Mutating an antibody Fv against polyketide cyclase

Target, polyketide cyclase from Brachybacterium: MTAPRLQLVHPVDAPPAIVWEVLTDIAGTPQVLTGVERVELLTDGPYAEGTRWRETRTMLGRSATMELEVAETEPLHRTVIRSAVGKIGYRTVFTLRELVDGDTELRLENVADLPPRGGLRGLGDEVSGRIGLAASKPTMAQDLTDIAAAAARRAR

Starting Fv, numbered sequentially along each chain: VH: QVQLQQPGAELVKPGTSMKLSCKASGYTFTDAVIHWVKQRPGQGLEWIGMIIPEYDKIKYNENFKSKATLTVDKSSSTAYMQFSSLTSEDSAVYYCVREIYNDEHNVYIMDYWGQGTTLTVSS VL: DIVLTQSPASLAVSLGQRATISCRASESLLNKGYDLLHWYQQKPGQPPKLLIFRASTLESGIPVRFSGSGSRTDFTLTINPVEADDVATYYCHQSRKSPRTFGSGTKLEIK

Modelled complex:
């Protein structure tokens, strides 16, 4: 069975190094991402595999807090962040590719991380994951726009 | 088999607007970047700007920002350069140029030039 | 802007001899191990034609009597031996930074 996924792409008027700085500045996220109310870092040190934080988002007058962790990271190229909504885990993969003009193509892939179970439970998990990915699309699209805008401002 | 088709000549009056075309064929249009280059008679080459067709992403030479507007029509694989208001200083040959990533050498290369449009601005 | 200074502005060379054309950049063209300097030939009434990319790599279909050398800021195009078909203007071009820029050109003639 193919894991459910959402894929978005955004060009950025900034070189990869500046996009990476914006993308990995977790403490600065409330100033960059429209939907983020606050961030609480749970680990010390620079952005790396194992970095964890709590992120509180406000949508339509309601607040929700999620715990996020860097699962994989390759500076200037790729970073993977995992999270969960209910029983469904999600992996958000950011990939940076340099464009011909020296600026960046920023790609976001959000993948539902389904538990390894079959039958009706496995099918139900797959349906729930697809609904969660579809519901997250407007937020993820806004996040990409916000990151792109912040990086472009910094590059000026 | 790569082609960038440009009209051979255009004769226009000062103060008018003009849109030069560059129709691409023989490759996937969104795989490459289109540049525009100006050459006055007996003179060198001036880069006007580039457009990345997939994103409509444009970079201009500062000297041409107020003079030229670059666009593409992906459905017809055609790039355009529109002049805002023509003067005799705009009389030149204008080339569209393809720049594509060469996988063998890991570099972007301007490997194909259109034949150019000779623009004459005369009262 | 990166300025490319070509010398000489014109050059007259006997058939069978060597022609040497210089291009100097106002700042290094080195990027990730490669020099982003390219050479073009323009014959009268024709668009420019790519000869050499990345300072020294010959484009497919270009005769081996054309060669490029140099690095960082100082580059040379060599034509050896010069043939009648080589009467043209030669331009260097840099793709290291926007705005893209060209050298002023070197006109090659047969004497």

All structures and binding changes here are computed predictions, not observations.

1. Problem: Heavy-chain Lys57 forms salt bridges with target Asp13, Asp101 and Asp103, and heavy-chain Tyr108 rests against target Val100. Are asparagine in place of Lys57 and tryptophan in place of Tyr108 together expected to enhance or reduce affinity? Solution: They are expected to reduce it, so the starting design stays. No reliable binding geometry emerges, but losing a positive charge among the aspartates is a plausible cause.

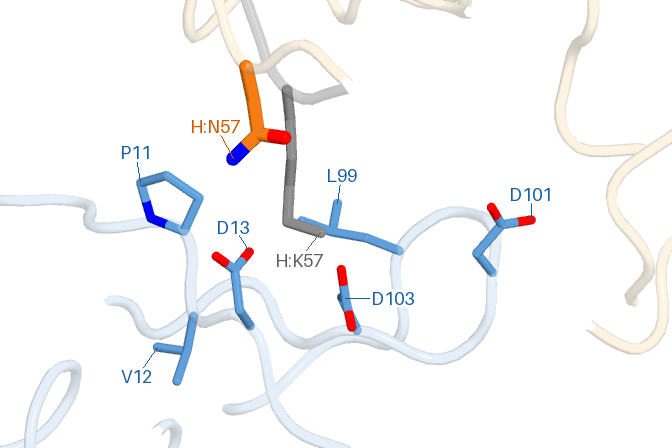
Asparagine in place of heavy-chain Lys57, with the old side chain gray, the new one orange, and target residues, including Asp13, Asp101 and Asp103, blue. Throughout, dashed lines are the polar contacts of just the one model drawn; the discussion ignores those that don't recur across predictions.

2. Problem: Heavy-chain Lys59 touches target Asp101 and pairs with Asp103, while heavy-chain Tyr108 meets target Val100. Do proline in place of Lys59 and aspartate in place of Tyr108 weaken the predicted interaction? Solution: Yes, greatly, and both are dropped. The binder's placement is uncertain. Proline may distort the backbone, and added negative charge probably suits this acidic site poorly.

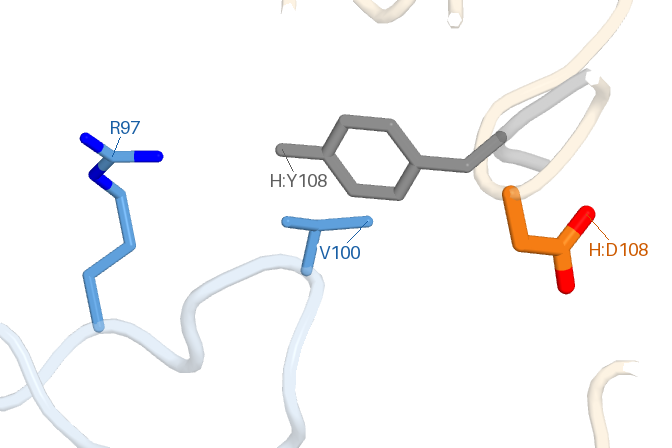
Aspartate in place of heavy-chain Tyr108, overlaid on the earlier design's pose near target Arg97 and Val100.

3. Problem: Heavy-chain Val33 sits against target Val100, which heavy-chain Glu99 only grazes. What do isoleucine in place of Val33 and threonine in place of Glu99 do to predicted affinity? Solution: They lower it and are not kept. Ile33 still meets Val100, but Thr99 makes no lasting contact and heavy-chain Ile52 loses that valine. The larger side chain may disturb a close hydrophobic fit.

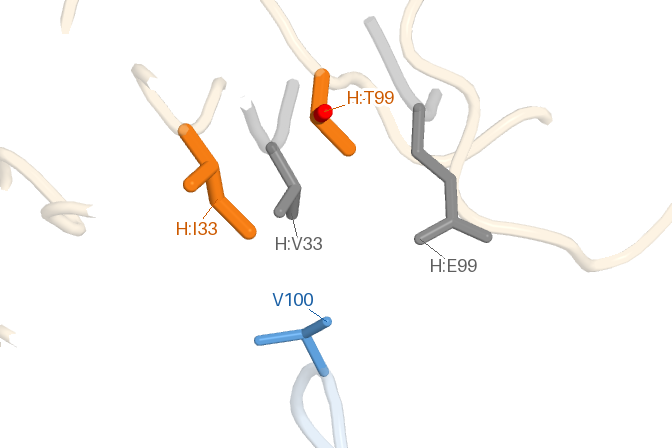
Isoleucine and threonine in place of heavy-chain Val33 and Glu99, near target Val100.

4. Problem: Heavy-chain Lys59 pairs with target Asp103, and heavy-chain Tyr108 contacts target Val100. True or false: tyrosine in place of Lys59 with leucine in place of Tyr108 strengthens predicted binding. Solution: False; modelled binding gets much weaker, and the starting design stands. The complex cannot be modelled with confidence, though tyrosine cannot form a salt bridge and leucine offers less packing surface.

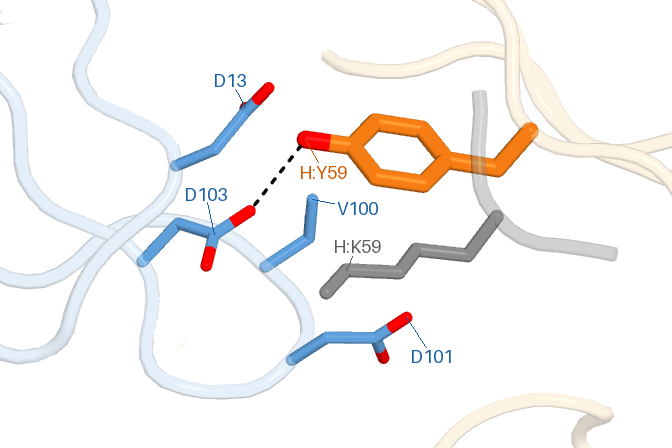
Tyrosine in place of heavy-chain Lys59, near target Asp101 and Asp103.

5. Problem: Heavy-chain Tyr55 lies against target Val9 and Pro11 and hydrogen-bonds to Glu105; heavy-chain Tyr108 touches target Val100. Indicate whether valine in place of Tyr55 with isoleucine in place of Tyr108 raises, lowers or preserves computed binding. Solution: It lowers it sharply, and neither mutation is retained. The new contacts are uncertain, but short branched side chains probably cover less of the target than the rings do.

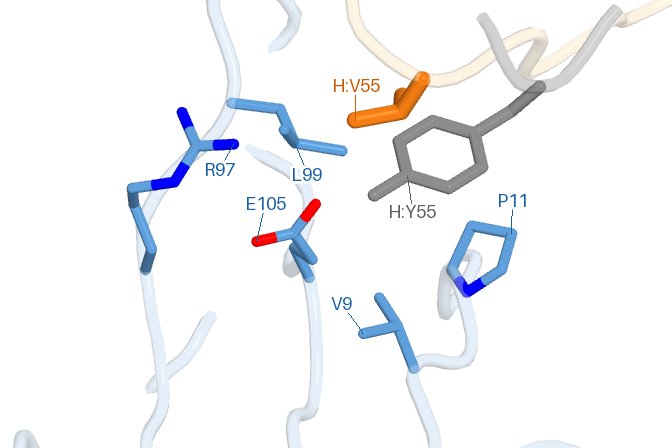
Valine in place of heavy-chain Tyr55, near target Val9, Pro11 and Glu105.

6. Problem: Heavy-chain Lys59 bridges to target Asp103, and light-chain Arg100 brushes target Val100. With serine in place of each, is the design predicted to bind less or more avidly than the best design so far? Solution: Less avidly, so it is set aside. Ser59 only skims target Asp101, and Ser100 has no stable contact. Serine probably lacks the reach and charge to engage the aspartates.

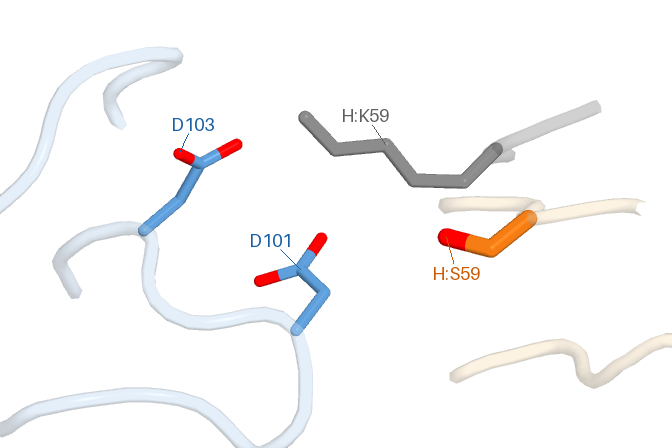
Serine in place of heavy-chain Lys59, near target Asp101 and Asp103.

7. Problem: Heavy-chain Glu54 sits near the like-charged target Glu105, to which heavy-chain Tyr55 hydrogen-bonds. Are lysine in place of Glu54 and phenylalanine in place of Tyr55 expected to enhance or reduce affinity? Solution: They are expected to enhance it, and both are carried forward. Lys54 forms a salt bridge with Glu105, though it lies near the positive target Arg107. Phe55 gives up the hydrogen bond but keeps the ring's packing and adds target Leu99. Turning repulsion into attraction likely helps, although neither mutation is tested alone.

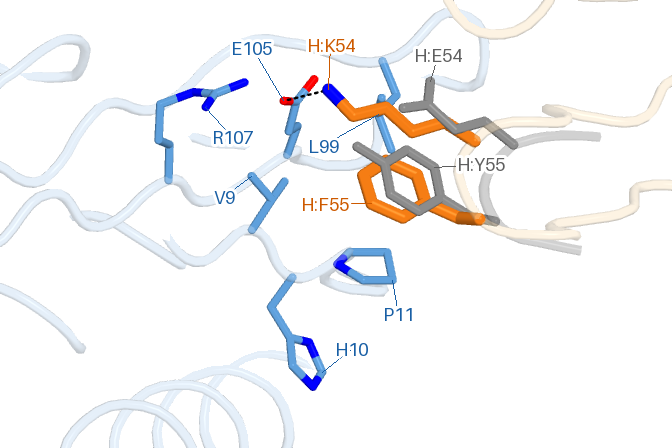
Lysine and phenylalanine in place of heavy-chain Glu54 and Tyr55, near target Leu99, Glu105 and Arg107.

8. Problem: Heavy-chain Val33 and Ile52 both touch target Val100, and Ile52 also meets target Leu99. Do leucine in place of Val33 and methionine in place of Ile52 weaken the modelled interaction? Solution: Yes, they weaken it, and design 7 remains the best design so far. Leu33 keeps Val100, but Met52 holds only Leu99, which heavy-chain Phe55 loses. Shape seems to matter here as well as hydrophobicity.

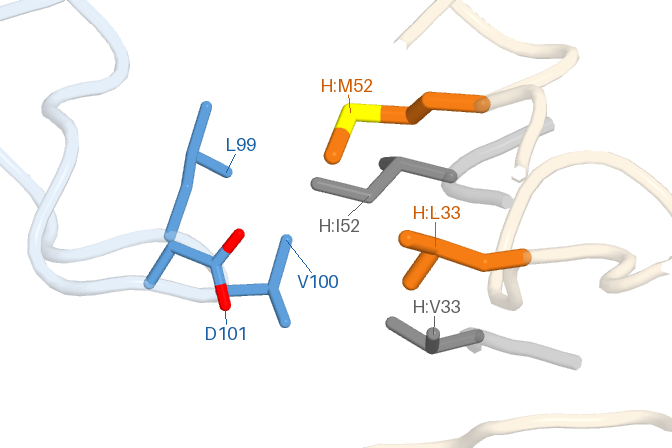
Leucine and methionine in place of heavy-chain Val33 and Ile52, near target Leu99 and Val100.

9. Problem: Heavy-chain Phe55 covers target Val9, Pro11, Leu99 and Glu105. Heavy-chain Tyr108 now touches target Leu99 and Val100 and hydrogen-bonds to the Glu98 backbone. What do valine in place of Phe55 and methionine in place of Tyr108 do to predicted affinity? Solution: They lower it greatly and are discarded. No dependable arrangement is found, perhaps because the packing of both rings is lost.

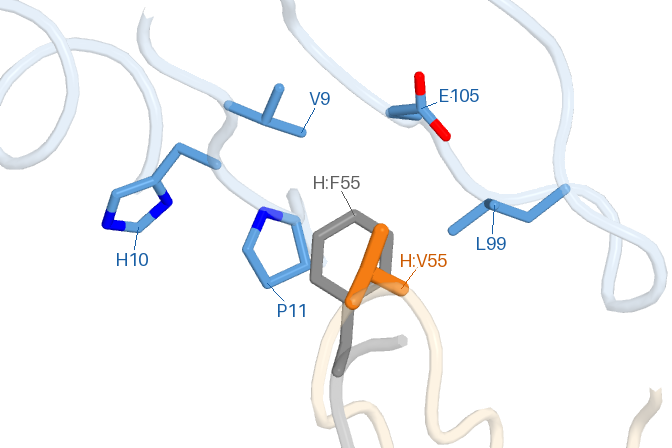
Valine in place of heavy-chain Phe55, near target Val9, Pro11 and Leu99.

10. Problem: Heavy-chain Lys54 pairs with target Glu105, and heavy-chain Glu99 now rests on target Val100. True or false: asparagine in place of Lys54 with methionine in place of Glu99 strengthens predicted binding. Solution: False; computed binding is far weaker, and design 7 stays. The geometry is unresolved. Losing the salt bridge is a likely cost, though methionine may also fit poorly.

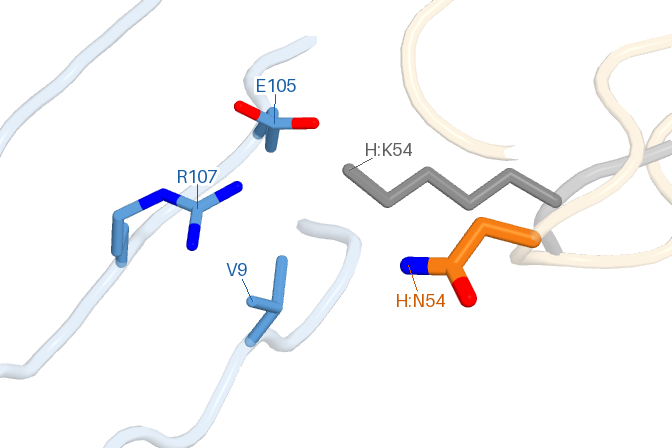
Asparagine in place of heavy-chain Lys54, near target Glu105 and Arg107.

11. Problem: Heavy-chain Lys57 bridges to target Asp13, Asp101 and Asp103, while light-chain Arg100 just reaches target Val100. Indicate whether serine in place of Lys57 with proline in place of Arg100 raises, lowers or preserves predicted binding. Solution: It lowers it steeply, and both mutations are dropped. The binder cannot be placed reliably. Removing positive charges probably costs attraction, and proline may reshape the light-chain loop.

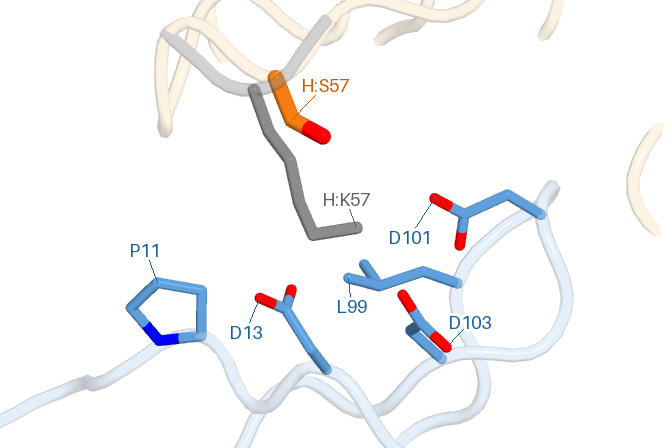
Serine in place of heavy-chain Lys57, near target Asp13, Asp101 and Asp103.

12. Problem: Heavy-chain Tyr108 contacts target Glu98, Leu99 and Val100, and light-chain Arg100 grazes that valine. With alanine in place of Tyr108 and aspartate in place of Arg100, is binding expected to be less or more avid? Solution: Far less avid, so design 7 is kept. No convincing complex emerges. Alanine probably leaves a gap, and aspartate may repel the acidic target surface.

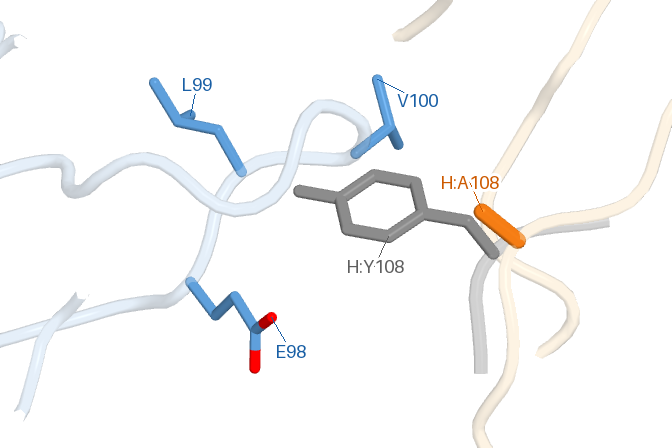
Alanine in place of heavy-chain Tyr108, near target Glu98, Leu99 and Val100.

13. Problem: Heavy-chain Phe55 and Tyr108 both touch target Leu99, and Tyr108 hydrogen-bonds to the target Glu98 backbone. Are tyrosine in place of Phe55 and arginine in place of Tyr108 expected to enhance or reduce affinity? Solution: They are expected to reduce it and are not adopted. Tyr55 hydrogen-bonds to target Glu105 and Arg108 pairs with Glu98, but both lose Leu99, and heavy-chain Asp103 comes near the like-charged Glu98. The new polar contacts apparently do not repay these costs.

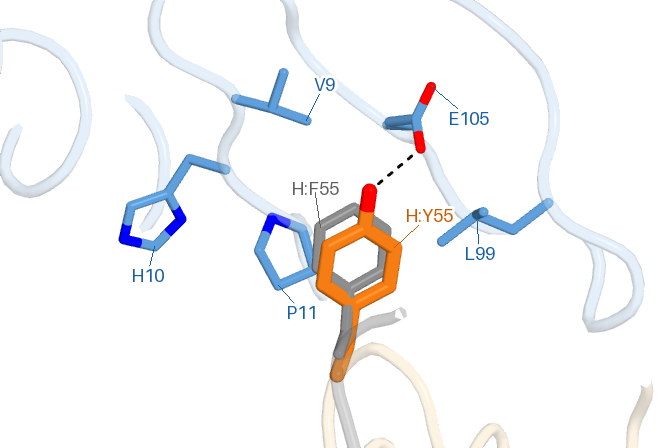
Tyrosine in place of heavy-chain Phe55, near target Pro11, Leu99 and Glu105.

14. Problem: Heavy-chain Lys57 pairs with target Asp13, Asp101 and Asp103, and heavy-chain Glu99 meets target Val100. Do histidine in place of Lys57 and leucine in place of Glu99 weaken the predicted interaction? Solution: Yes, severely, and design 7 stands. The new leucine keeps Val100, while His57 touches target Pro11 and hydrogen-bonds to Asp13. Heavy-chain Lys59 and light-chain Arg100 pick up the other aspartates, yet a mostly neutral histidine seems a poor substitute for lysine.

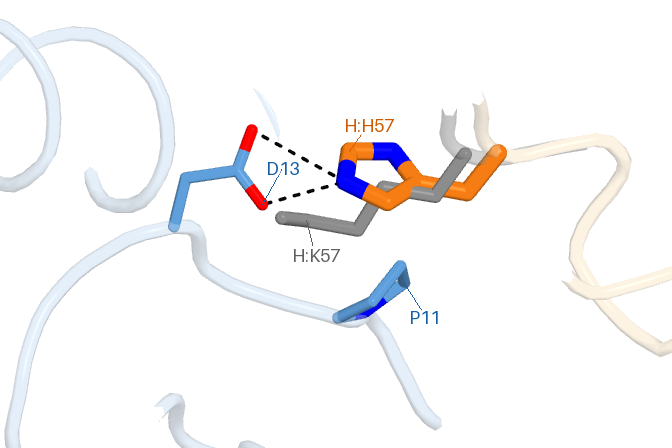
Histidine in place of heavy-chain Lys57 near target Pro11 and Asp13, with the old binder overlaid on the new pose.

15. Problem: Heavy-chain Phe55 spans target Val9, Pro11, Leu99 and Glu105, and heavy-chain Lys59 leans on target Asp101. What do valine in place of Phe55 and arginine in place of Lys59 do to computed affinity? Solution: They lower it and are left behind. Arg59 forms salt bridges with target Asp101 and Asp103, but Val55 misses Val9, and heavy-chain Lys54 approaches the positive target Arg97. Losing the ring may outweigh the added charge pairing.

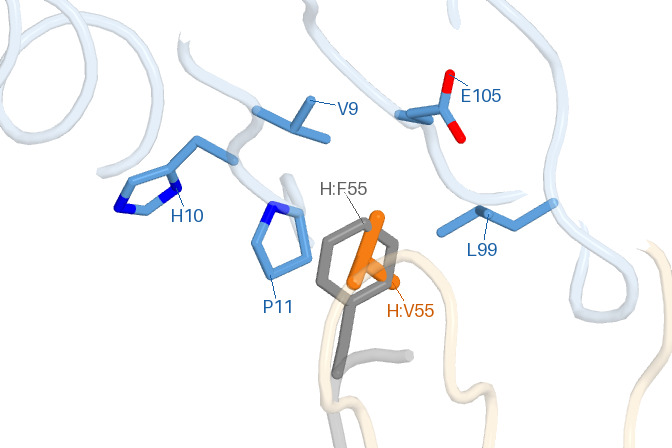
Valine in place of heavy-chain Phe55, near target Val9, Pro11 and Glu105.

16. Problem: Heavy-chain Val33 touches target Val100, and heavy-chain Phe55 lies across target Val9, Pro11, Leu99 and Glu105. True or false: arginine in place of Val33 with histidine in place of Phe55 strengthens predicted binding. Solution: False; modelled binding is much weaker, and neither is kept. The contacts cannot be assigned with confidence. Arginine may be too bulky and polar beside Val100, and histidine is less hydrophobic than phenylalanine.

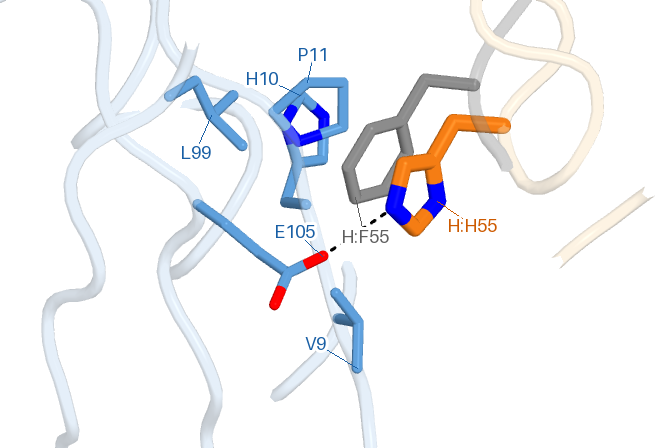
Histidine in place of heavy-chain Phe55, near target Val9, Pro11 and Leu99.

17. Problem: Neither heavy-chain His105 nor light-chain Asn31 touches the target consistently. Indicate whether tyrosine in place of each raises, lowers or preserves predicted binding. Solution: It raises it, and both mutations are kept. Light-chain Tyr31 rests against target Glu98 and hydrogen-bonds to it, while heavy-chain Tyr105 makes no lasting contact. Heavy-chain Lys59 takes over the salt bridges to target Asp101 and Asp103 from heavy-chain Lys57, which now touches target Pro11. The longer reach of Tyr31 plausibly helps, though an indirect effect of Tyr105 cannot be excluded.

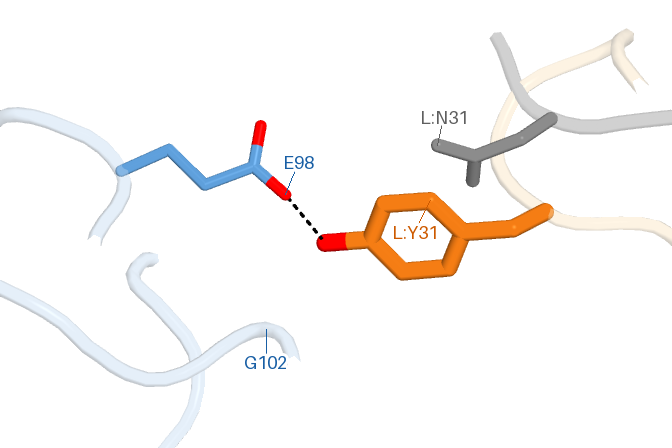
Tyrosine in place of light-chain Asn31, near target Glu98 and Gly102.

The best design overall is design 17: VH: QVQLQQPGAELVKPGTSMKLSCKASGYTFTDAVIHWVKQRPGQGLEWIGMIIPKFDKIKYNENFKSKATLTVDKSSSTAYMQFSSLTSEDSAVYYCVREIYNDEYNVYIMDYWGQGTTLTVSS VL: DIVLTQSPASLAVSLGQRATISCRASESLLYKGYDLLHWYQQKPGQPPKLLIFRASTLESGIPVRFSGSGSRTDFTLTINPVEADDVATYYCHQSRKSPRTFGSGTKLEIK

It carries heavy-chain Lys54, Phe55 and Tyr105 and light-chain Tyr31. It is predicted to bind far better than the starting design, with moderate confidence in the modelled interface.

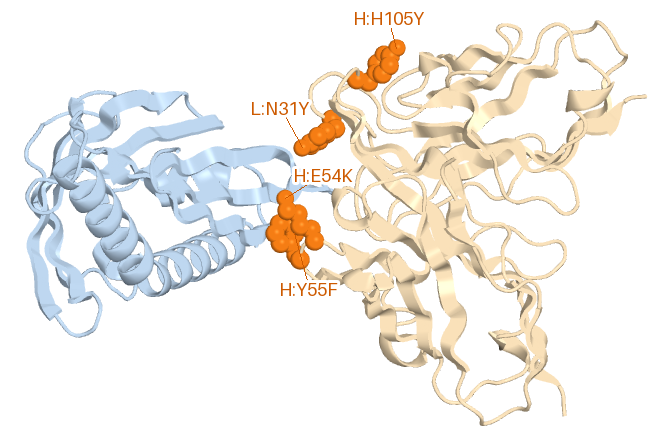
The whole final complex, with the target pale blue, the binder pale orange and side chains that differ from the start as orange spheres.

The predictions favor a close hydrophobic fit around target Leu99 and Val100, supplied by heavy-chain Val33, Met50, Ile52 and Tyr108. They also favor a hydrophobic aromatic ring at heavy-chain position 55, lying across target Val9, His10, Pro11 and Leu99.

Around this patch, they favor long, positive side chains facing the target's acids. Heavy-chain Lys54 meets target Glu105, heavy-chain Lys57 meets target Asp13, and heavy-chain Lys59 meets target Asp101 and Asp103. Light-chain Lys32 and Arg100 pair with target Glu98 and Asp101, respectively, and light-chain Tyr31 and Ser98 add hydrogen bonds to the same acids.

The predictions disfavor removing the heavy-chain lysines or light-chain Arg100, adding acidic residues at the interface, enlarging heavy-chain Val33, putting valine or histidine at heavy-chain position 55, and replacing heavy-chain Ile52, Glu99 or Tyr108. Because every design changes two residues at once, each single-position preference remains an inference.